The target was the bacterial peroxide-responsive repressor PerR.

Target sequence: MTCEADAIHLLRQRGYRVTPQRALILRALRHANGHITAGEIARQVQEHFPTVDLSTVYRTLALLKELRLVTETDLGAGDARYEWAPEQPHHHLICTACGAIQVLEHGALATLQRTLDEQYGFDADLDHFAIFGRCRACRAGGGGNGRST

Starting binder sequence: QILDLSKKEEKILEKYAKKMRENANDIDKLVELLKEARKEIRKMPGIEASEEEKEFLFLIIWYVLLQILKKNHPEKFKGYDDEDYYDYLMERTQ

The two are predicted to dock like this:
């Protein structure tokens, strides 16, 4: 719980420079209420510093994802969302009918990761895993016609 | 929202941003102002600002300075990556 929440410190410990642009993007991520898109990060940063472009936002998010400081969730709308999550891993169960998201604890996937490694020779990256399906409510109640868009 | 600075932090930012704009043509004064800002931020009590908040505030002031330098002294900084220039300034503000 202690000092791992200091995003600037975490990046510097890993040997990365924390430029002002990166600090602004980190700030937007940490102050977001849950998930945030790259476009919304860009809008928030650009209100104060218009020269920060969207490519800088994407490159920073890619770095943070590689360092496992954010999770990326694609909700099927083609617009990825990011959440500041340095105490990874976080995994998600995503209902394709209603869009509800549940957090799946990493421990639930430990056996799967071992199975994939030992039986399939596959080094799966399960630190950021999304499972698409139907939630209990949508399976039990038929969630309406999901094709009506 | 993204800045979400305390009143004390906003006052420091506004003070140094103003001083830096007023001295935009004097690189030596701009560097001096950055050093002054870092000293003032370091003096903030931990109750008023965590170490992370202090570092964020300093980085924002540094970025204001960088924008002024790029606008008013472009020949001196042509070809520099922001990250390379950050290292240069951090050495001079230790």
């Amino acid at each position: 719980m202690t000092c791992e929440a200091d995003a600037i410190h975490l990046l510097r410990q890993r040997g990365y420079r924390v430029t002002p642009q990166r600090a602004l993007i980190l700030r937007a991520l940490r102050h977001a209420n849950g998930h945030i898109t790259a476009g919304e990060i860009a809008r928030q940063v650009q209100e104060h510093f218009p020269t920060v472009d969207l490519s800088t936002v994407y490159r920073t998010l890619a770095l943070l994802k590689e360092l496992r400081l954010v999770t990326e969730t694609d909700l099927g709308a083609g617009d990825a969302r990011y959440e500041w999550a340095p105490e990874q891993p976080h995994h998600h169960l995503i209902c394709t009918a209603c869009g509800a998201i549940q957090v799946l604890e990493h421990g639930a996937l430990a056996t799967l990761q071992r199975t994939l490694d030992e039986q399939y020779g596959f080094d799966a990256d399960l630190d950021h895993f999304a499972i698409f399906g139907r939630c209990r409510a949508c399976r039990a109640g038929g969630g309406g016609n999901g094709r009506s868009t | 929202q993204i800045l979400d600075l305390s009143k004390k932090e906003e006052k420091i930012l506004e003070k140094y941003a103003k001083k830096m704009r007023e001295n935009a043509n004097d690189i030596d004064k701009l560097v001096e102002l950055l050093k002054e800002a870092r000293k003032e931020i370091r003096k903030m009590p931990g109750i008023e600002a965590s170490e992370e908040e202090k570092e964020f505030l300093f980085l924002i002031i540094w970025y204001v300075l960088l924008q002024i330098l790029k606008k008013n002294h472009p020949e001196k900084f042509k070809g520099y990556d922001d990250e390379d220039y950050y290292d240069y300034l951090m050495e001079r503000t230790q």

All structures and binding outcomes described here were predicted by computation, and none was measured.

The first mutant combined Leu3His and Trp62Tyr. In the starting binder, loop residue Leu3 lay against target His48 and made a backbone hydrogen bond to target Arg27, while Trp62, in helix 3, rested on target Pro20. The pair was predicted to diminish binding and was dropped. No reliable binding pose emerged, and the effects of the two mutations could not be separated.

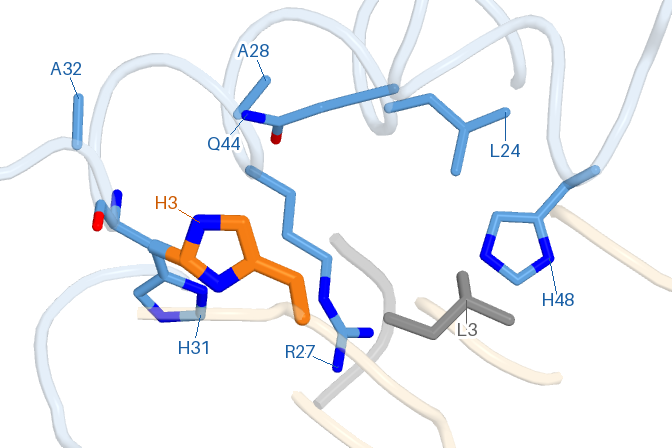
Leu3His near target Arg27 and His48, with the old side chain in gray, the new one in orange and target residues in blue. Only one of the repeated predictions is pictured each time, with dashes for its possible hydrogen bonds; a bond that most other predictions lack is treated as absent in the text.

Glu53Gln altered a helix 3 residue that formed a salt bridge with target Arg27. This mutant ranked higher and became the parent sequence. Gln53 still engaged Arg27, now through a hydrogen bond. A neutral partner apparently sufficed for this arginine, although the contacts did not explain why it was preferred.

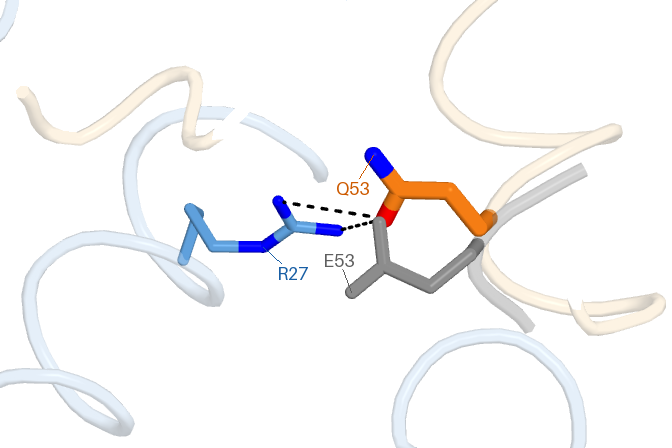
Glu53Gln beside target Arg27.

Leu3Arg replaced the loop leucine that contacted target His48 and Arg27. It was computed to be strongly unfavorable, and the binder could no longer be placed with confidence. A positive charge near Arg27 may have been repelled, or the site may have needed leucine's nonpolar surface.

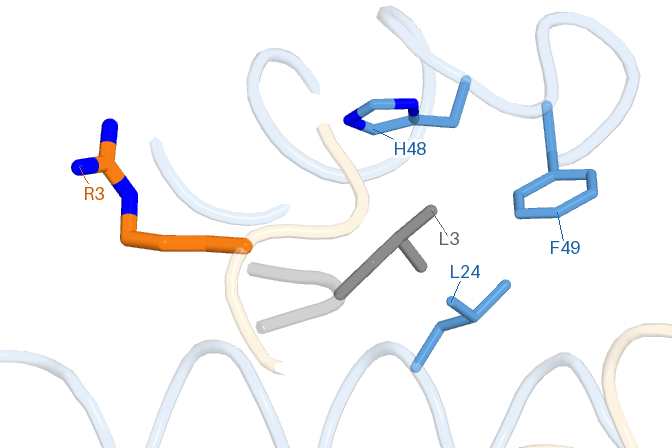
Leu3Arg laid onto the parent's pose, with target Leu24, His48 and Phe49.

In helix 3, Ile60Phe changed a residue that sat against target Leu24 and Phe49. The mutant ranked lower than the parent sequence. Phe60 touched the same residues, but binder Ile2 exchanged its packing against target Val45 for packing against Arg27, and binder Tyr63 lost contact with target Gln21. The larger ring may have shifted how the binder sat.

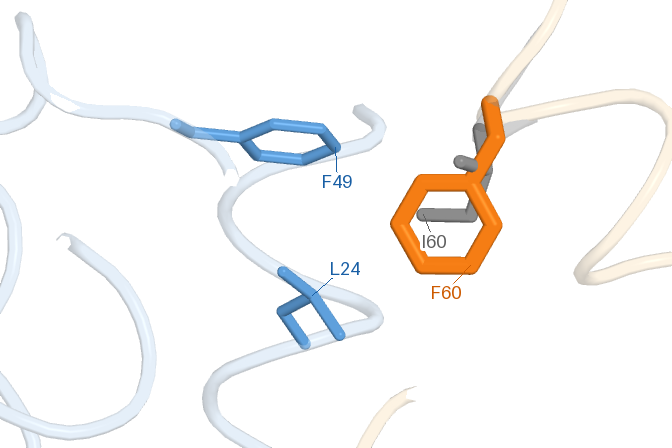
Ile60Phe with target Leu24 and Phe49.

Phe56Thr was then paired with Ile60Phe. Binder Phe56, also in helix 3, covered target Ala23, Leu24 and Arg27, sharing Leu24 with Ile60. Together the mutations were predicted to diminish binding greatly, and they gave no dependable pose. The setback exceeded that of Ile60Phe alone, suggesting that a small, polar threonine could not replace the ring on this largely nonpolar patch.

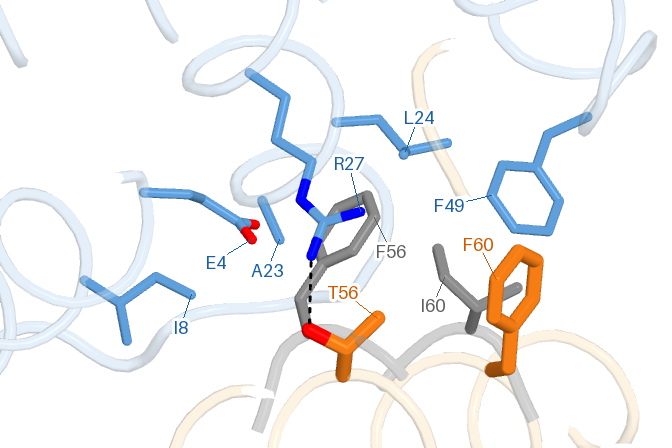
Phe56Thr and Ile60Phe near target Ala23, Leu24, Arg27 and Phe49.

Another helix 3 mutant carried Glu52Arg and Ile60Trp. Glu52 had formed a salt bridge with target Arg30, and Ile60 had met target Leu24 and Phe49. The combination ranked far lower, with its placement on the target left uncertain. Repulsion from Arg30 and crowding at position 60 were both plausible, but neither could be singled out.

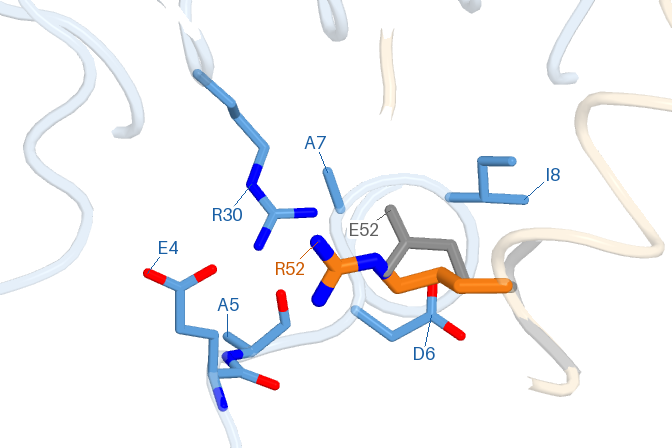
Glu52Arg laid onto the parent's pose, near target Asp6, Ala7 and Arg30.

Leu3Asn put a small amide in place of the leucine next to target His48 and Arg27. Predicted binding diminished sharply, and no trustworthy complex was obtained. Because neutral asparagine fared poorly, as arginine had, loss of the hydrophobic side chain was a likelier common cause than charge. Its packing may have held the loop backbone in position to bond with Arg27.

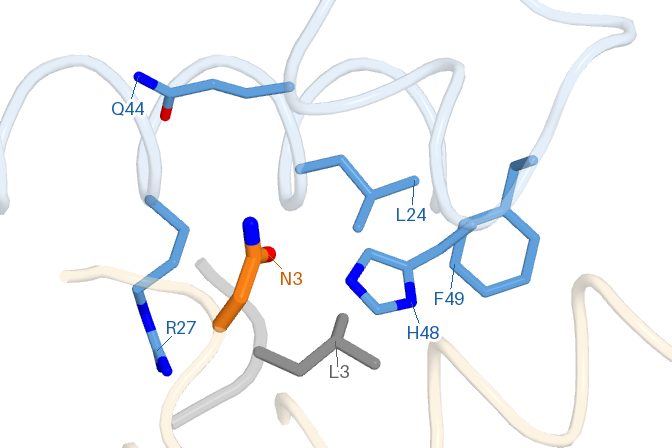
Leu3Asn laid onto the parent's pose, with target Leu24, Arg27, His48 and Phe49.

Leu59Phe changed a helix 3 residue that leaned on target Pro20 in the parent sequence. The mutation was computed to be unfavorable and yielded no well-defined pose. Both side chains are hydrophobic, so the size or rigidity of the ring was the probable difficulty.

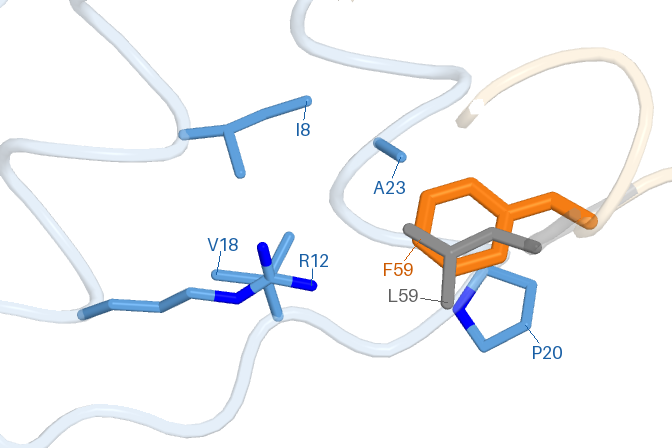
Leu59Phe among target Ile8, Arg12, Val18, Pro20 and Ala23.

Glu32Asp shortened a helix 2 side chain that had no persistent contact with the target. Predicted binding was essentially unchanged, and the parent sequence was retained. Asp32 likewise made no lasting contact, consistent with a charge-preserving change away from the interface.

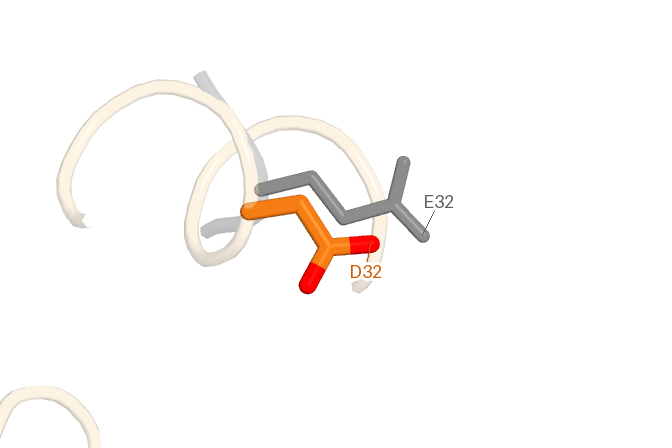
Glu32Asp, with no target residue near enough to be drawn.

Glu52Lys reversed the charge of the binder's salt-bridge partner for target Arg30, this time with position 60 untouched. It ranked lower and could not be positioned reliably. Both mutants with a positive residue here had thus fallen behind, as would be expected if attraction to Arg30 had turned into repulsion.

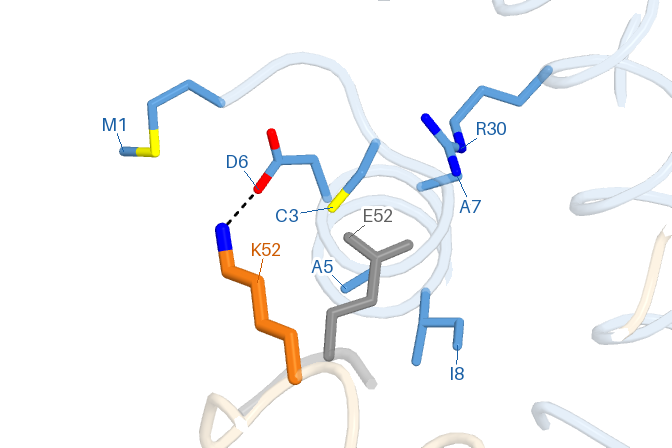
Glu52Lys near target Asp6, Ala7, Ile8 and Arg30.

Ile2Gln and Leu66Met were introduced together. Loop residue Ile2 nestled against target Ala28, Gln44 and Val45, whereas Leu66, in helix 3, only grazed target Gln21. The double mutation was predicted to diminish binding, and its contacts could not be assigned with confidence. Loss of nonpolar packing at position 2 was a reasonable explanation, though Met66 could also have contributed.

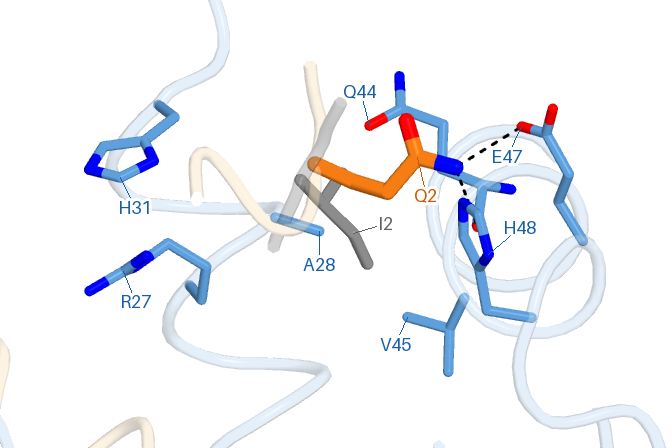
Ile2Gln near target Ala28, His31, Gln44, Val45 and His48.

The next mutant joined Leu3Val, at the loop contact with target His48 and Arg27, to Asp82Pro, at a helix 4 residue that hydrogen-bonded to target Gln21. This pairing was computed to be unfavorable, with no convincing bound arrangement. Valine has less reach than leucine, and proline lacks aspartate's hydrogen-bonding side chain and constrains the backbone, so either could have been responsible.

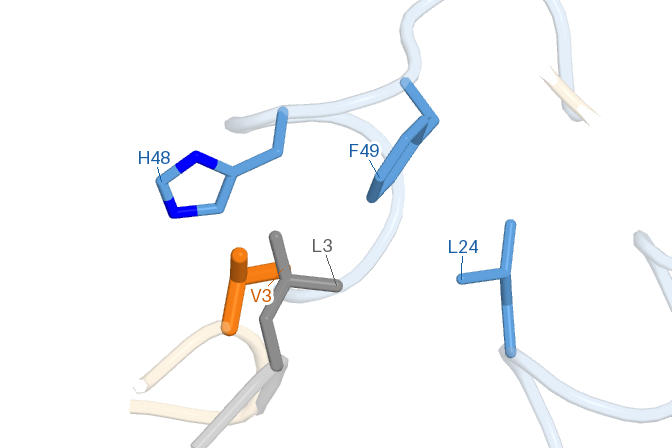
Leu3Val with target Leu24, His48 and Phe49.

Leu66Glu placed a carboxylate where the helix 3 leucine had only brushed target Gln21. It was predicted to boost binding greatly and joined Gln53 in the parent sequence. Glu66 formed a hydrogen bond with Gln21. Elsewhere, binder Leu3 gained contact with target Phe49 and binder Tyr86 with target Val18, while binder Ile60 lost touch with target Leu24. The improvement probably came from giving the Gln21 amide a polar partner, which leucine could not supply.

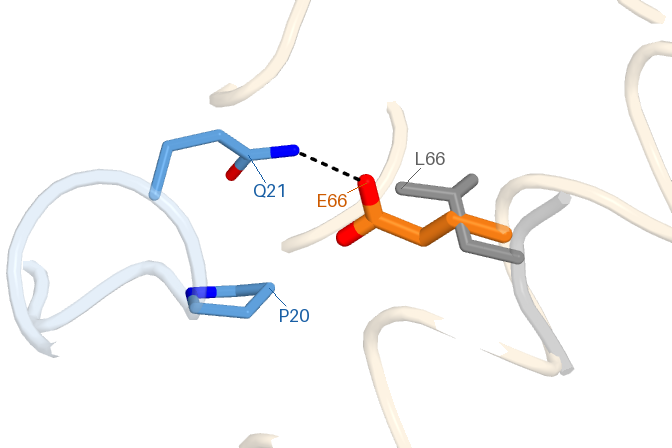
Leu66Glu beside target Pro20 and Gln21.

On this new parent, Tyr86Gln replaced a helix 4 ring that lay across target Arg17, Val18 and Thr19. The mutant ranked far lower. Gln86 still reached Arg17 and Thr19 but not Val18. Binder Glu83 lost its salt bridge to target Arg17, and binder Ile2 its backbone hydrogen bond to target Arg27, although binder Ile60 regained target Leu24. The broad tyrosine ring may have steadied helix 4 on this target loop and so supported neighboring interactions.

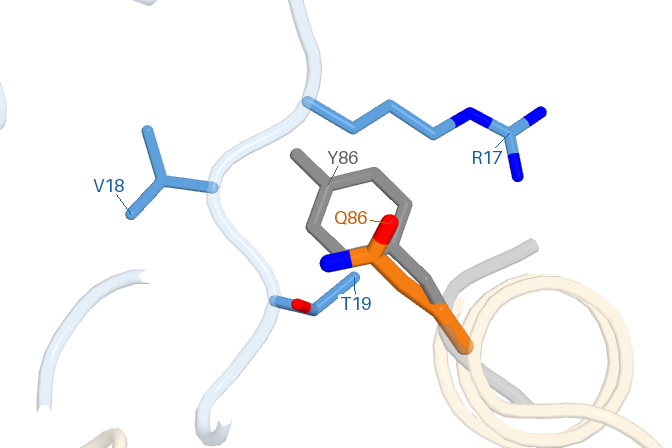
Tyr86Gln against target Arg17, Val18 and Thr19.

Ile60Thr and Trp62Met changed helix 3 residues that touched target Phe49 and Pro20, respectively. The pair was computed to be favorable, and both were kept. Thr60 and Met62 retained those partners. Binder Ile2 gained contacts with target Leu24, His31 and His48 but gave up its backbone hydrogen bond to Arg27, and binder Leu3 no longer met target Phe49. Smaller side chains may have let the helix and loop settle more comfortably, but neither mutation was examined alone.

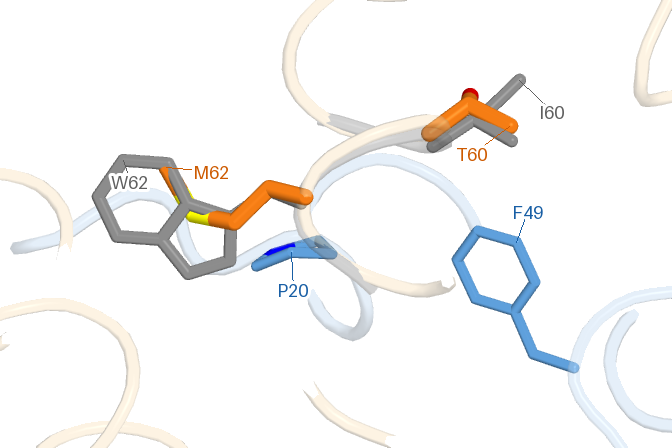
Ile60Thr and Trp62Met with target Phe49 and Pro20.

The best design overall carried Glu53Gln, Ile60Thr, Trp62Met and Leu66Glu. It ranked far higher than the starting binder, and its interface was predicted with confidence.

Final binder sequence: QILDLSKKEEKILEKYAKKMRENANDIDKLVELLKEARKEIRKMPGIEASEEQKEFLFLTIMYVLEQILKKNHPEKFKGYDDEDYYDYLMERTQ

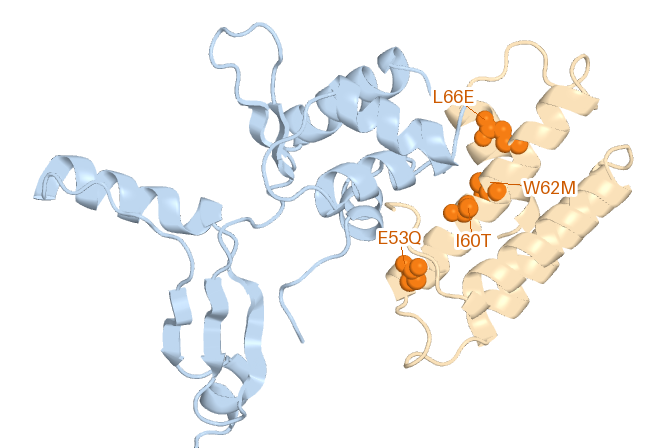
The whole final complex, with the target in pale blue, the binder in pale orange and side chains that differ from the start as orange spheres.

Taken together, the predictions favored a binder that met PerR with hydrophobic side chains from its N-terminal loop and helices 3 and 4. These were Leu3 against target His48, Phe56 over target Ala23, Leu24 and Arg27, Leu59 on target Pro20, and aromatic Tyr86 along target Arg17 to Thr19. Nonpolar Ile2 probably belonged in this group, although it was changed only in a double mutant. Threonine at 60 and methionine at 62 were preferred as a pair, facing target Phe49 and Pro20.

Around this packing, the predictions favored matched polar partners: acidic Glu52 for target Arg30, neutral Gln53 for target Arg27 and, especially, Glu66 for target Gln21. The modelled interface also retained salt bridges from binder Glu55, Glu83 and Asp87 to target arginines, and hydrogen bonds from binder Tyr63 to target Thr51 and from binder Asp82 to target Gln21, none of which was probed in isolation. The predictions disfavored polar or charged residues at binder position 3, a positive charge at 52, larger aromatic side chains at 59 or 60, and removal of the ring at 86 or, most likely, at 56.